Recognizing a HicA family toxin with a nanobody

A helix beside a β-sheet poses a mixed chemical problem. On this type II toxin-antitoxin system HicA family toxin, the helix presents long polar side chains, a loop and strand expose backbone groups, and the sheet carries small hydrophobic residues. A binder must cover the nonpolar surface while replacing the hydrogen bonds that polar groups lose with water.

Target sequence: MSKLPSLPYQRIIRALQKAGWVVVRQRGSHIRLQKRVQGELLKITVPAHHPVKRSTLAHILKQARVDLEEFLSLV

Starting nanobody: QVQLVESGGGLVQAGGSLRLSCAASGYTKGINQVGWFRQAPGKEREGVAAMNLFSGSTLYADSVKGRFTISRDKGKNTVYLQMDSLKPEDTATYYCAAFVLQPDGKIDFQWGQGTQVTVSS

Modelled complex:
Amino acid sequence: MSKLPSLPYQRIIRALQKAGWVVVRQRGSHIRLQKRVQGELLKITVPAHHPVKRSTLAHILKQARVDLEEFLSLV
Amino acid sequence: QVQLVESGGGLVQAGGSLRLSCAASGYTKGINQVGWFRQAPGKEREGVAAMNLFSGSTLYADSVKGRFTISRDKGKNTVYLQMDSLKPEDTATYYCAAFVLQPDGKIDFQWGQGTQVTVSS
């Protein structure tokens, strides 16, 4: 039951940063982010697309362990 | 355009401390993350510390965790790296970095010129 938005990558990165993620590098059209959670280092990649496909966003949020409602509140 | 200027590098004995500073100027409204990288001779540049400016969240390389602290002065657009318990393997050129959302919508890192830190035994 998710209402996944179609967003440009800048909005996705900004929301993830509000959720505590840190950008660690950018190579071409790929932006790598990391966050340390209770000793575990989580890593995700956001493609620099305008917009990022909804399915790609769903995959990113799953890997980031950010639920959709939390993400939407940070957009 | 963002300009970053590092200072505070120098020669210090093992076990000592240094505090690096990075002054940001120009288009600072687009800066949403700051950090420090370092590069030793013959090695690739590596991330040392970063601070997400939305939440204040920090991330450190394992090799410096517990010894280095990133901080900032909100009023002065200045970022610091406090380096304690320095070891010879910390010898490197240290670069201030900012992750910037540019007015044209591009996101990229901006770099300072670097400051040398040399740790002797």

Numbering is sequential along each chain and follows no antibody scheme. All structures and binding effects described here are computed, not measured.

At the start, the nanobody's Asn52 and Phe54 in CDR2 meet the target helix around Gln17. Gln33 in CDR1 and Phe99 and Phe109 in CDR3 gather on target Val23, while Ile107 lies against target Tyr9 and Gln10. Every mutation is in the nanobody, and each variant is compared with the working design, the best so far.

Phe54Leu + Ser55Gly, both in CDR2, is predicted to improve binding. Leucine covers the same target residues as phenylalanine: Arg14, Gln17 and Lys18. Where serine only grazed the toxin, Gly55 forms a backbone-to-backbone hydrogen bond with target Gln17, and Ser57 gains a bond to the target's Gly20 backbone. Smaller residues may let the loop settle closer. This becomes the working design.

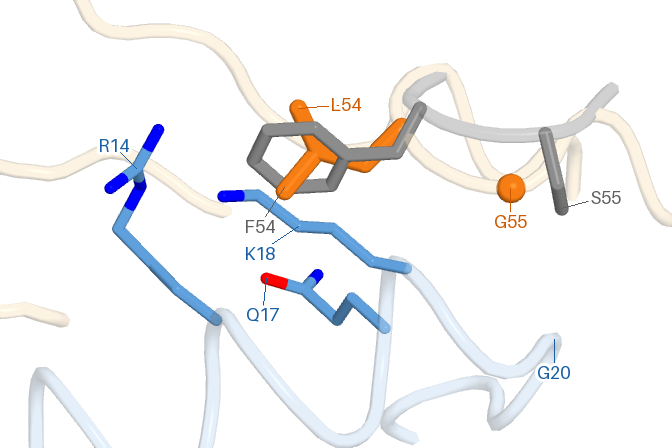
Phe54Leu + Ser55Gly beside target Arg14, Gln17, Lys18 and Gly20, with old side chains gray, new ones orange and target residues blue. The close-ups each come from a single predicted structure, whose polar contacts are dashed; the text counts only contacts that most of the models share.

Leu54Trp + Leu59Phe + Phe99Val is predicted to impair binding severely. Trp54 and Val99 keep their predecessors' partners, and Phe59 in CDR2 spreads from target Val22 to Val24, Gln34 and Leu41. However, the newly gained hydrogen bonds of Gly55 and Ser57 disappear, suggesting that broader packing does not repay a disturbed loop.

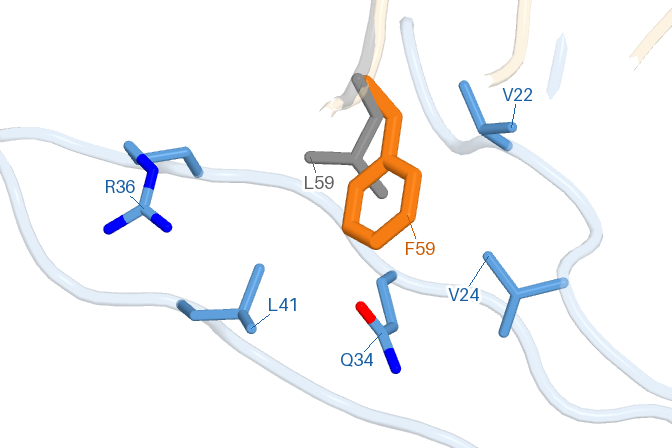
Leu59Phe with target Val22, Val24, Gln34, Arg36 and Leu41.

Gln33His + Gly105Ala also brings a large predicted impairment. His33 retains glutamine's contacts and adds hydrogen bonds to target Gln17 and the Trp21 backbone. But Ala105 in CDR3 lacks glycine's bond to target Gln10, and Gly55 and Ser57 lose their bonds too. Local gains seem outweighed by losses elsewhere.

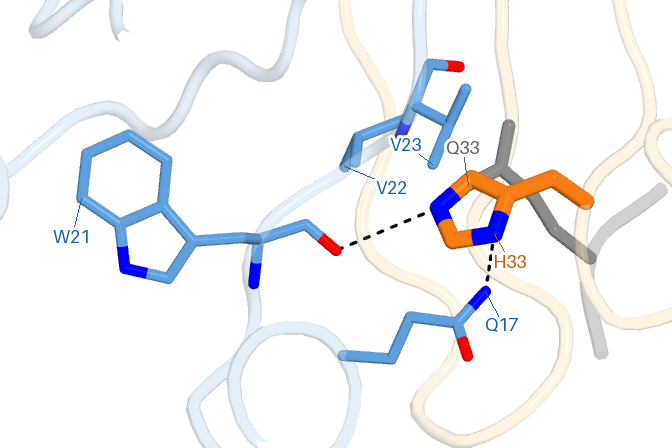
Gln33His with target Gln17, Trp21, Val22 and Val23.

With Gln33Leu + Leu54Met + Asp108Glu, binding is predicted to be greatly impaired. No reliable complex emerges, so new contacts cannot be assessed. Leucine cannot reproduce the hydrogen bond from the Gln33 side chain to the target's Val23 backbone, which is one possible cause.

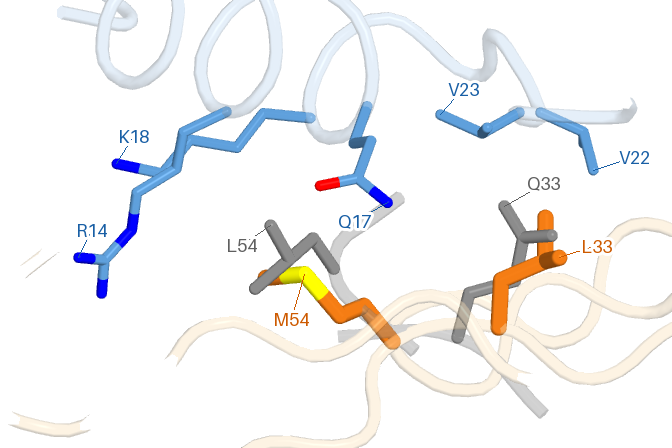
Gln33Leu + Leu54Met with target Arg14, Gln17, Lys18, Val22 and Val23.

Asn32Leu + Pro103Leu + Asp108Glu is predicted to leave binding essentially unchanged. Before and after, position 32 in CDR1 only skims the target helix, 103 in CDR3 has no lasting contact, and 108 brushes target Gln26. Gln33 gains a hydrogen bond to target Gln17 without evident benefit. These peripheral positions appear tolerant, and the working design stays.

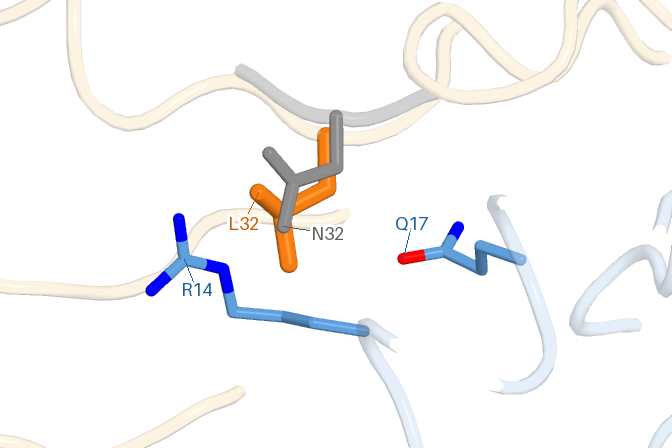
Asn32Leu with target Arg14 and Gln17.

Gly55Phe + Ser57Met is predicted to impair binding sharply. Phe55 rests on target Lys18, which Leu54 no longer covers, and lacks glycine's bond to Gln17. Met57 still lies on target Gly20 but has no hydroxyl for its backbone. Trading hydrogen bonds for nonpolar bulk probably suits this end of the helix poorly.

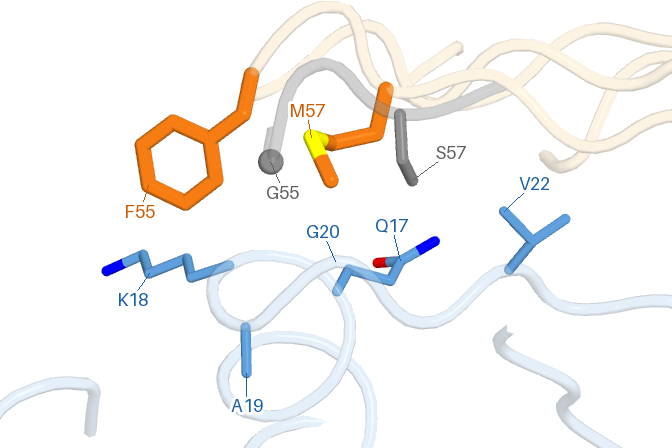
Gly55Phe + Ser57Met with target Gln17, Lys18, Ala19, Gly20 and Val22.

For Leu54Glu + Leu101Met + Gly105Ala, the prediction is impaired binding. Glu54 adds a salt bridge to target Arg14, Met101 in CDR3 newly reaches target Gln10, Ile13 and Arg14, and Ala105 keeps its backbone bond. Against this, Gly55 and Ser57 lose their hydrogen bonds, and framework Glu44 loses a salt bridge to target Arg27. An exposed ion pair, competing with water, may be poor compensation.

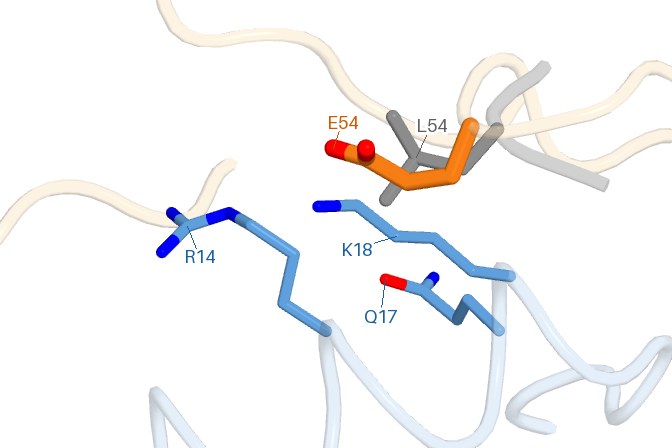
Leu54Glu with target Arg14, Gln17 and Lys18.

Ser57Thr + Lys106Arg + Ile107Leu is predicted to improve binding. Threonine preserves the hydrogen bond to target Gly20, and Arg106 just reaches Tyr9. Leu107 keeps isoleucine's packing on target Tyr9 and Gln10, adds Ile13, and bonds through its backbone to Tyr9 and Gln26. Branching farther from the backbone may fit this site better, though no mutation is tested alone. All three are carried forward.

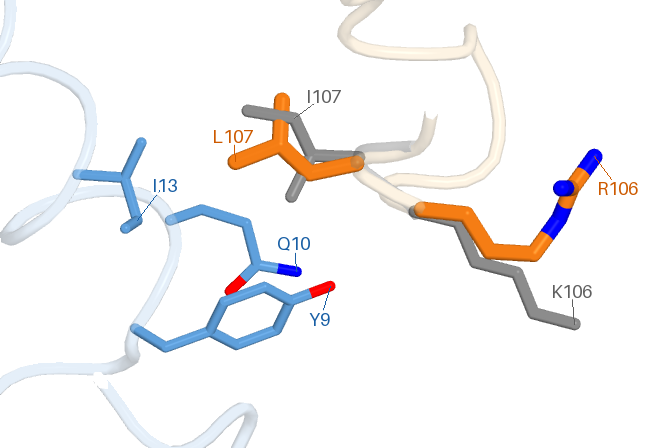
Ile107Leu + Lys106Arg with target Tyr9, Gln10 and Ile13.

Asn32Phe + Gly55Leu + Leu101Glu is predicted to impair binding. Phe32 packs against target Arg14 and Gln17, and Glu101 pairs with Arg14, where both predecessors were marginal. Yet Leu55 forfeits the backbone bond to target Gln17, Thr57 leaves Gly20, and Leu54 leaves Arg14. A side chain at 55 plausibly holds CDR2 away from the toxin.

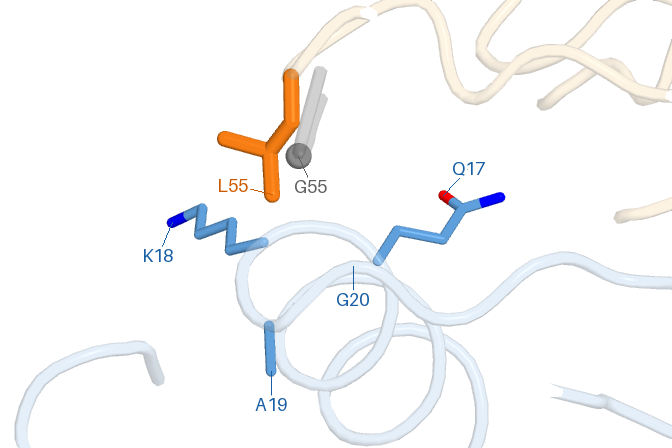
Gly55Leu with target Gln17, Lys18, Ala19 and Gly20.

Predicted binding improves with Asn32Leu + Phe99Trp + Asp108Glu. Phenylalanine touched only target Val23, whereas Trp99 spans Ile13, Val23, Gln26 and Ile31 and hydrogen-bonds to Gln17. Leu32 and Leu101 now pack on target Arg14, while Glu108 remains peripheral. The indole, a broad ring with a hydrogen-bond donor, is the likeliest contributor, since the other two mutations appeared earlier in a neutral variant. This is the new working design.

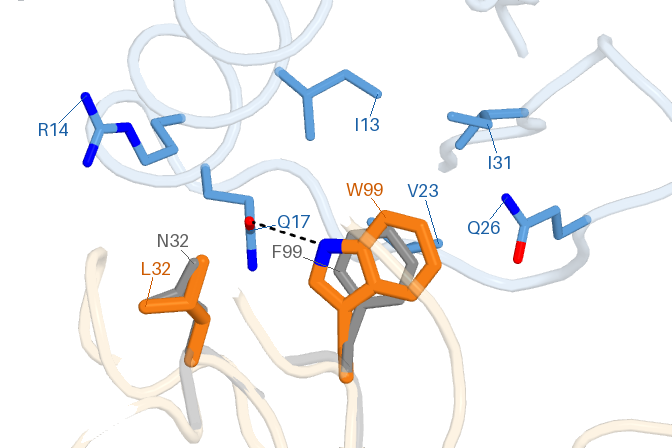
Phe99Trp + Asn32Leu with target Ile13, Arg14, Gln17, Val23, Gln26 and Ile31.

Asn52Leu + Thr57Leu + Phe109Trp is predicted to impair binding heavily. Leu52 packs against the target loop but cannot make asparagine's bonds to the Gln17 and Trp21 backbones, and Leu57 gives up the bond to Gly20. Trp109 touches only Val23, where phenylalanine lay along target residues 23 to 26. Polar pairing and strand coverage both suffer.

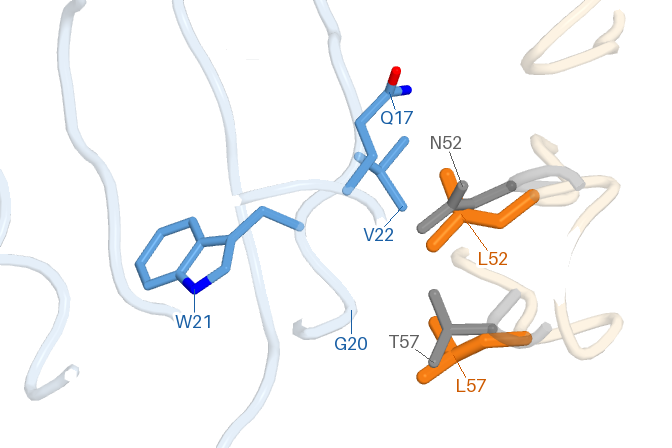
Asn52Leu + Thr57Leu with target Gln17, Gly20, Trp21 and Val22.

Leu59Pro + Phe109Met carries a severe predicted impairment, and its binding geometry is uncertain. The original residues covered target Val22 and Gln34 and the strand from Val23 to Gln26. Proline may distort the nanobody's own strand, and methionine lacks a flat ring, but no dependable contacts are available to test either idea.

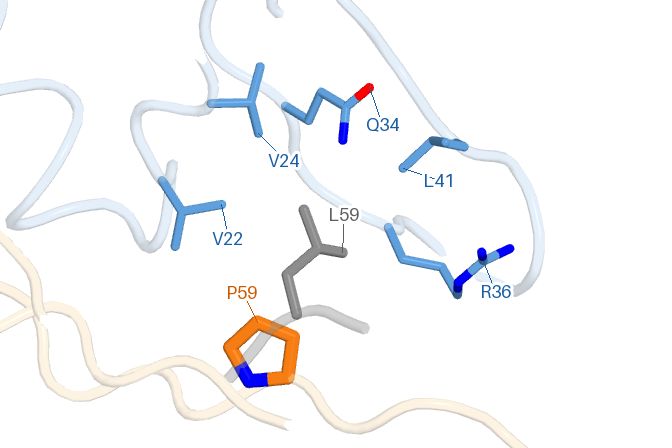
Leu59Pro with target Val22, Val24, Gln34, Arg36 and Leu41.

Gly55Ala + Leu59Val + Phe109Tyr is predicted to impair binding greatly. Even with alanine at 55, the backbone bond to target Gln17 is absent. The shorter Val59 keeps target Val22 but loses Gln34, and Tyr109 merely skims the strand that phenylalanine covered. Conservative changes together seem to loosen a close fit.

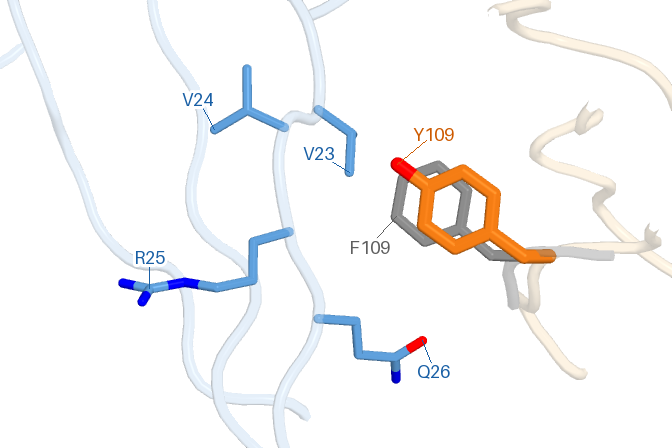
Phe109Tyr with target Val23, Val24, Arg25 and Gln26.

A large impairment is predicted for Gln33Trp + Leu54Tyr + Leu59Trp. The nanobody cannot be placed with confidence. Three large rings replace residues that already met target Arg14, Gln17, Val22, Val23 and Gln34, so crowding is a reasonable but unverified explanation.

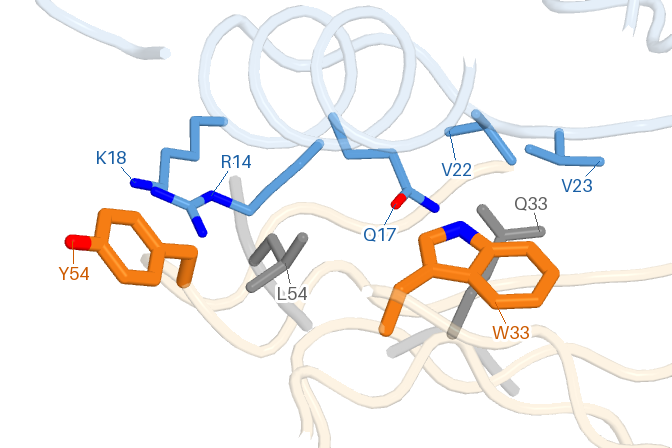
Gln33Trp + Leu54Tyr with target Arg14, Gln17, Lys18, Val22 and Val23.

Leu32Pro + Gln33Ala + Leu54Asn is predicted to impair binding substantially. Pro32 leaves target Arg14, Ala33 cannot form glutamine's bonds to Gln17 and Val23, and Asn54 keeps Arg14 but loses Gln17. Asn52 and Gly55 also lose their bonds to the target's Gln17 backbone. The network around that residue appears to unravel.

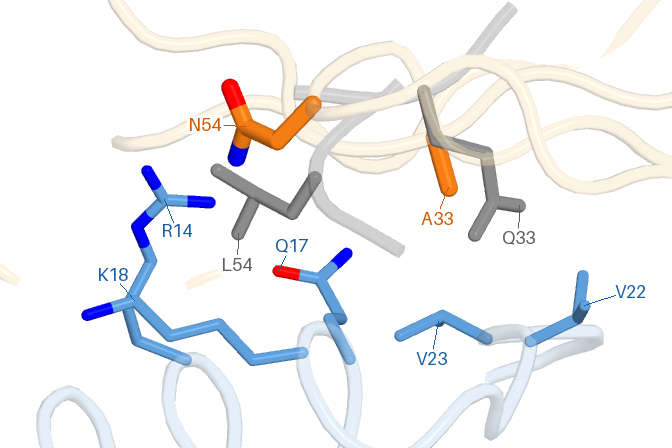
Gln33Ala + Leu54Asn with target Arg14, Gln17, Lys18, Val22 and Val23.

With Leu59Ile + Gly105Leu + Leu107Arg, predicted binding is badly impaired. Ile59 adds target Leu41, and Leu105 preserves the backbone bond to Gln10. Arg107, however, retains only packing on target Tyr9, losing Gln10, Ile13 and leucine's backbone bonds, while Leu32 and Leu54 leave Arg14. A charged side chain probably fits badly in leucine's partly hydrophobic site.

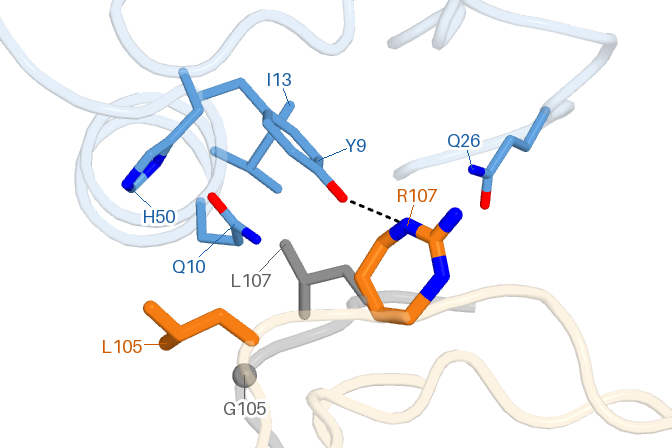
Leu107Arg + Gly105Leu with target Tyr9, Gln10, Ile13, Gln26 and His50.

Leu32Arg + Gly105Pro + Arg106Tyr is predicted to impair binding strongly. Arg32 loses the packing on target Arg14, perhaps through charge repulsion. Pro105 bonds to target Tyr9 instead of Gln10, and Tyr106 stays marginal. More distant losses, including the bonds from Gln33 and Gly55 to target Gln17, suggest that the whole nanobody shifts.

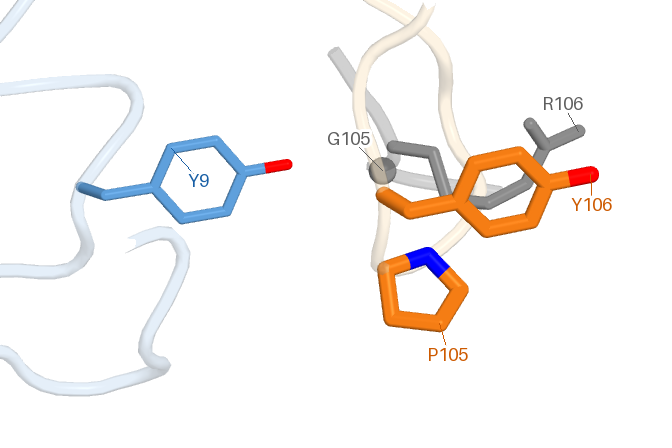
Gly105Pro + Arg106Tyr beside target Tyr9, with the old binder laid onto the new pose.

The best design overall therefore carries Asn32Leu + Phe54Leu + Ser55Gly + Ser57Thr + Phe99Trp + Lys106Arg + Ile107Leu + Asp108Glu. It is predicted to bind far better than the starting nanobody, with a confidently modelled interface.

Final nanobody: QVQLVESGGGLVQAGGSLRLSCAASGYTKGILQVGWFRQAPGKEREGVAAMNLLGGTTLYADSVKGRFTISRDKGKNTVYLQMDSLKPEDTATYYCAAWVLQPDGRLEFQWGQGTQVTVSS

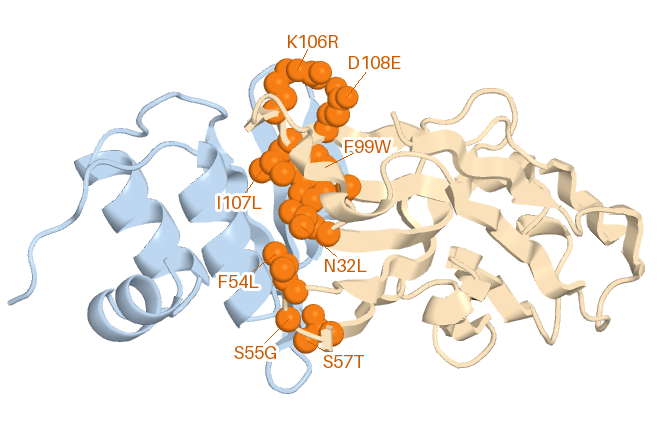
The final complex, with the target pale blue, the binder pale orange and side chains that differ from the start as orange spheres.

The predictions favor a binder that satisfies target Gln17 and the exposed backbone nearby. In this nanobody, that means amides at 33 and 52, glycine at 55 and a small hydroxyl-bearing residue at 57. Around this polar center they favor fitted nonpolar groups: tryptophan at 99 between helix and sheet, leucine at 107 against target Tyr9 and Ile13, phenylalanine at 109 along the strand, and leucines at 54 and 59 on target Arg14 and Val22. Gly105 supplies a backbone bond to target Gln10, and framework Glu44 and Asp62 pair with target Arg27 and Arg36.

The predictions disfavor side chains at 55, large rings at 54 and 59, charge at 107, and the replacement of hydrogen-bonding groups with hydrocarbon. Because mutations come in groups, these preferences remain inferences. The most consistent pattern is that added packing or salt bridges bring no predicted gain when CDR2 loses its hydrogen bonds to the toxin's backbone.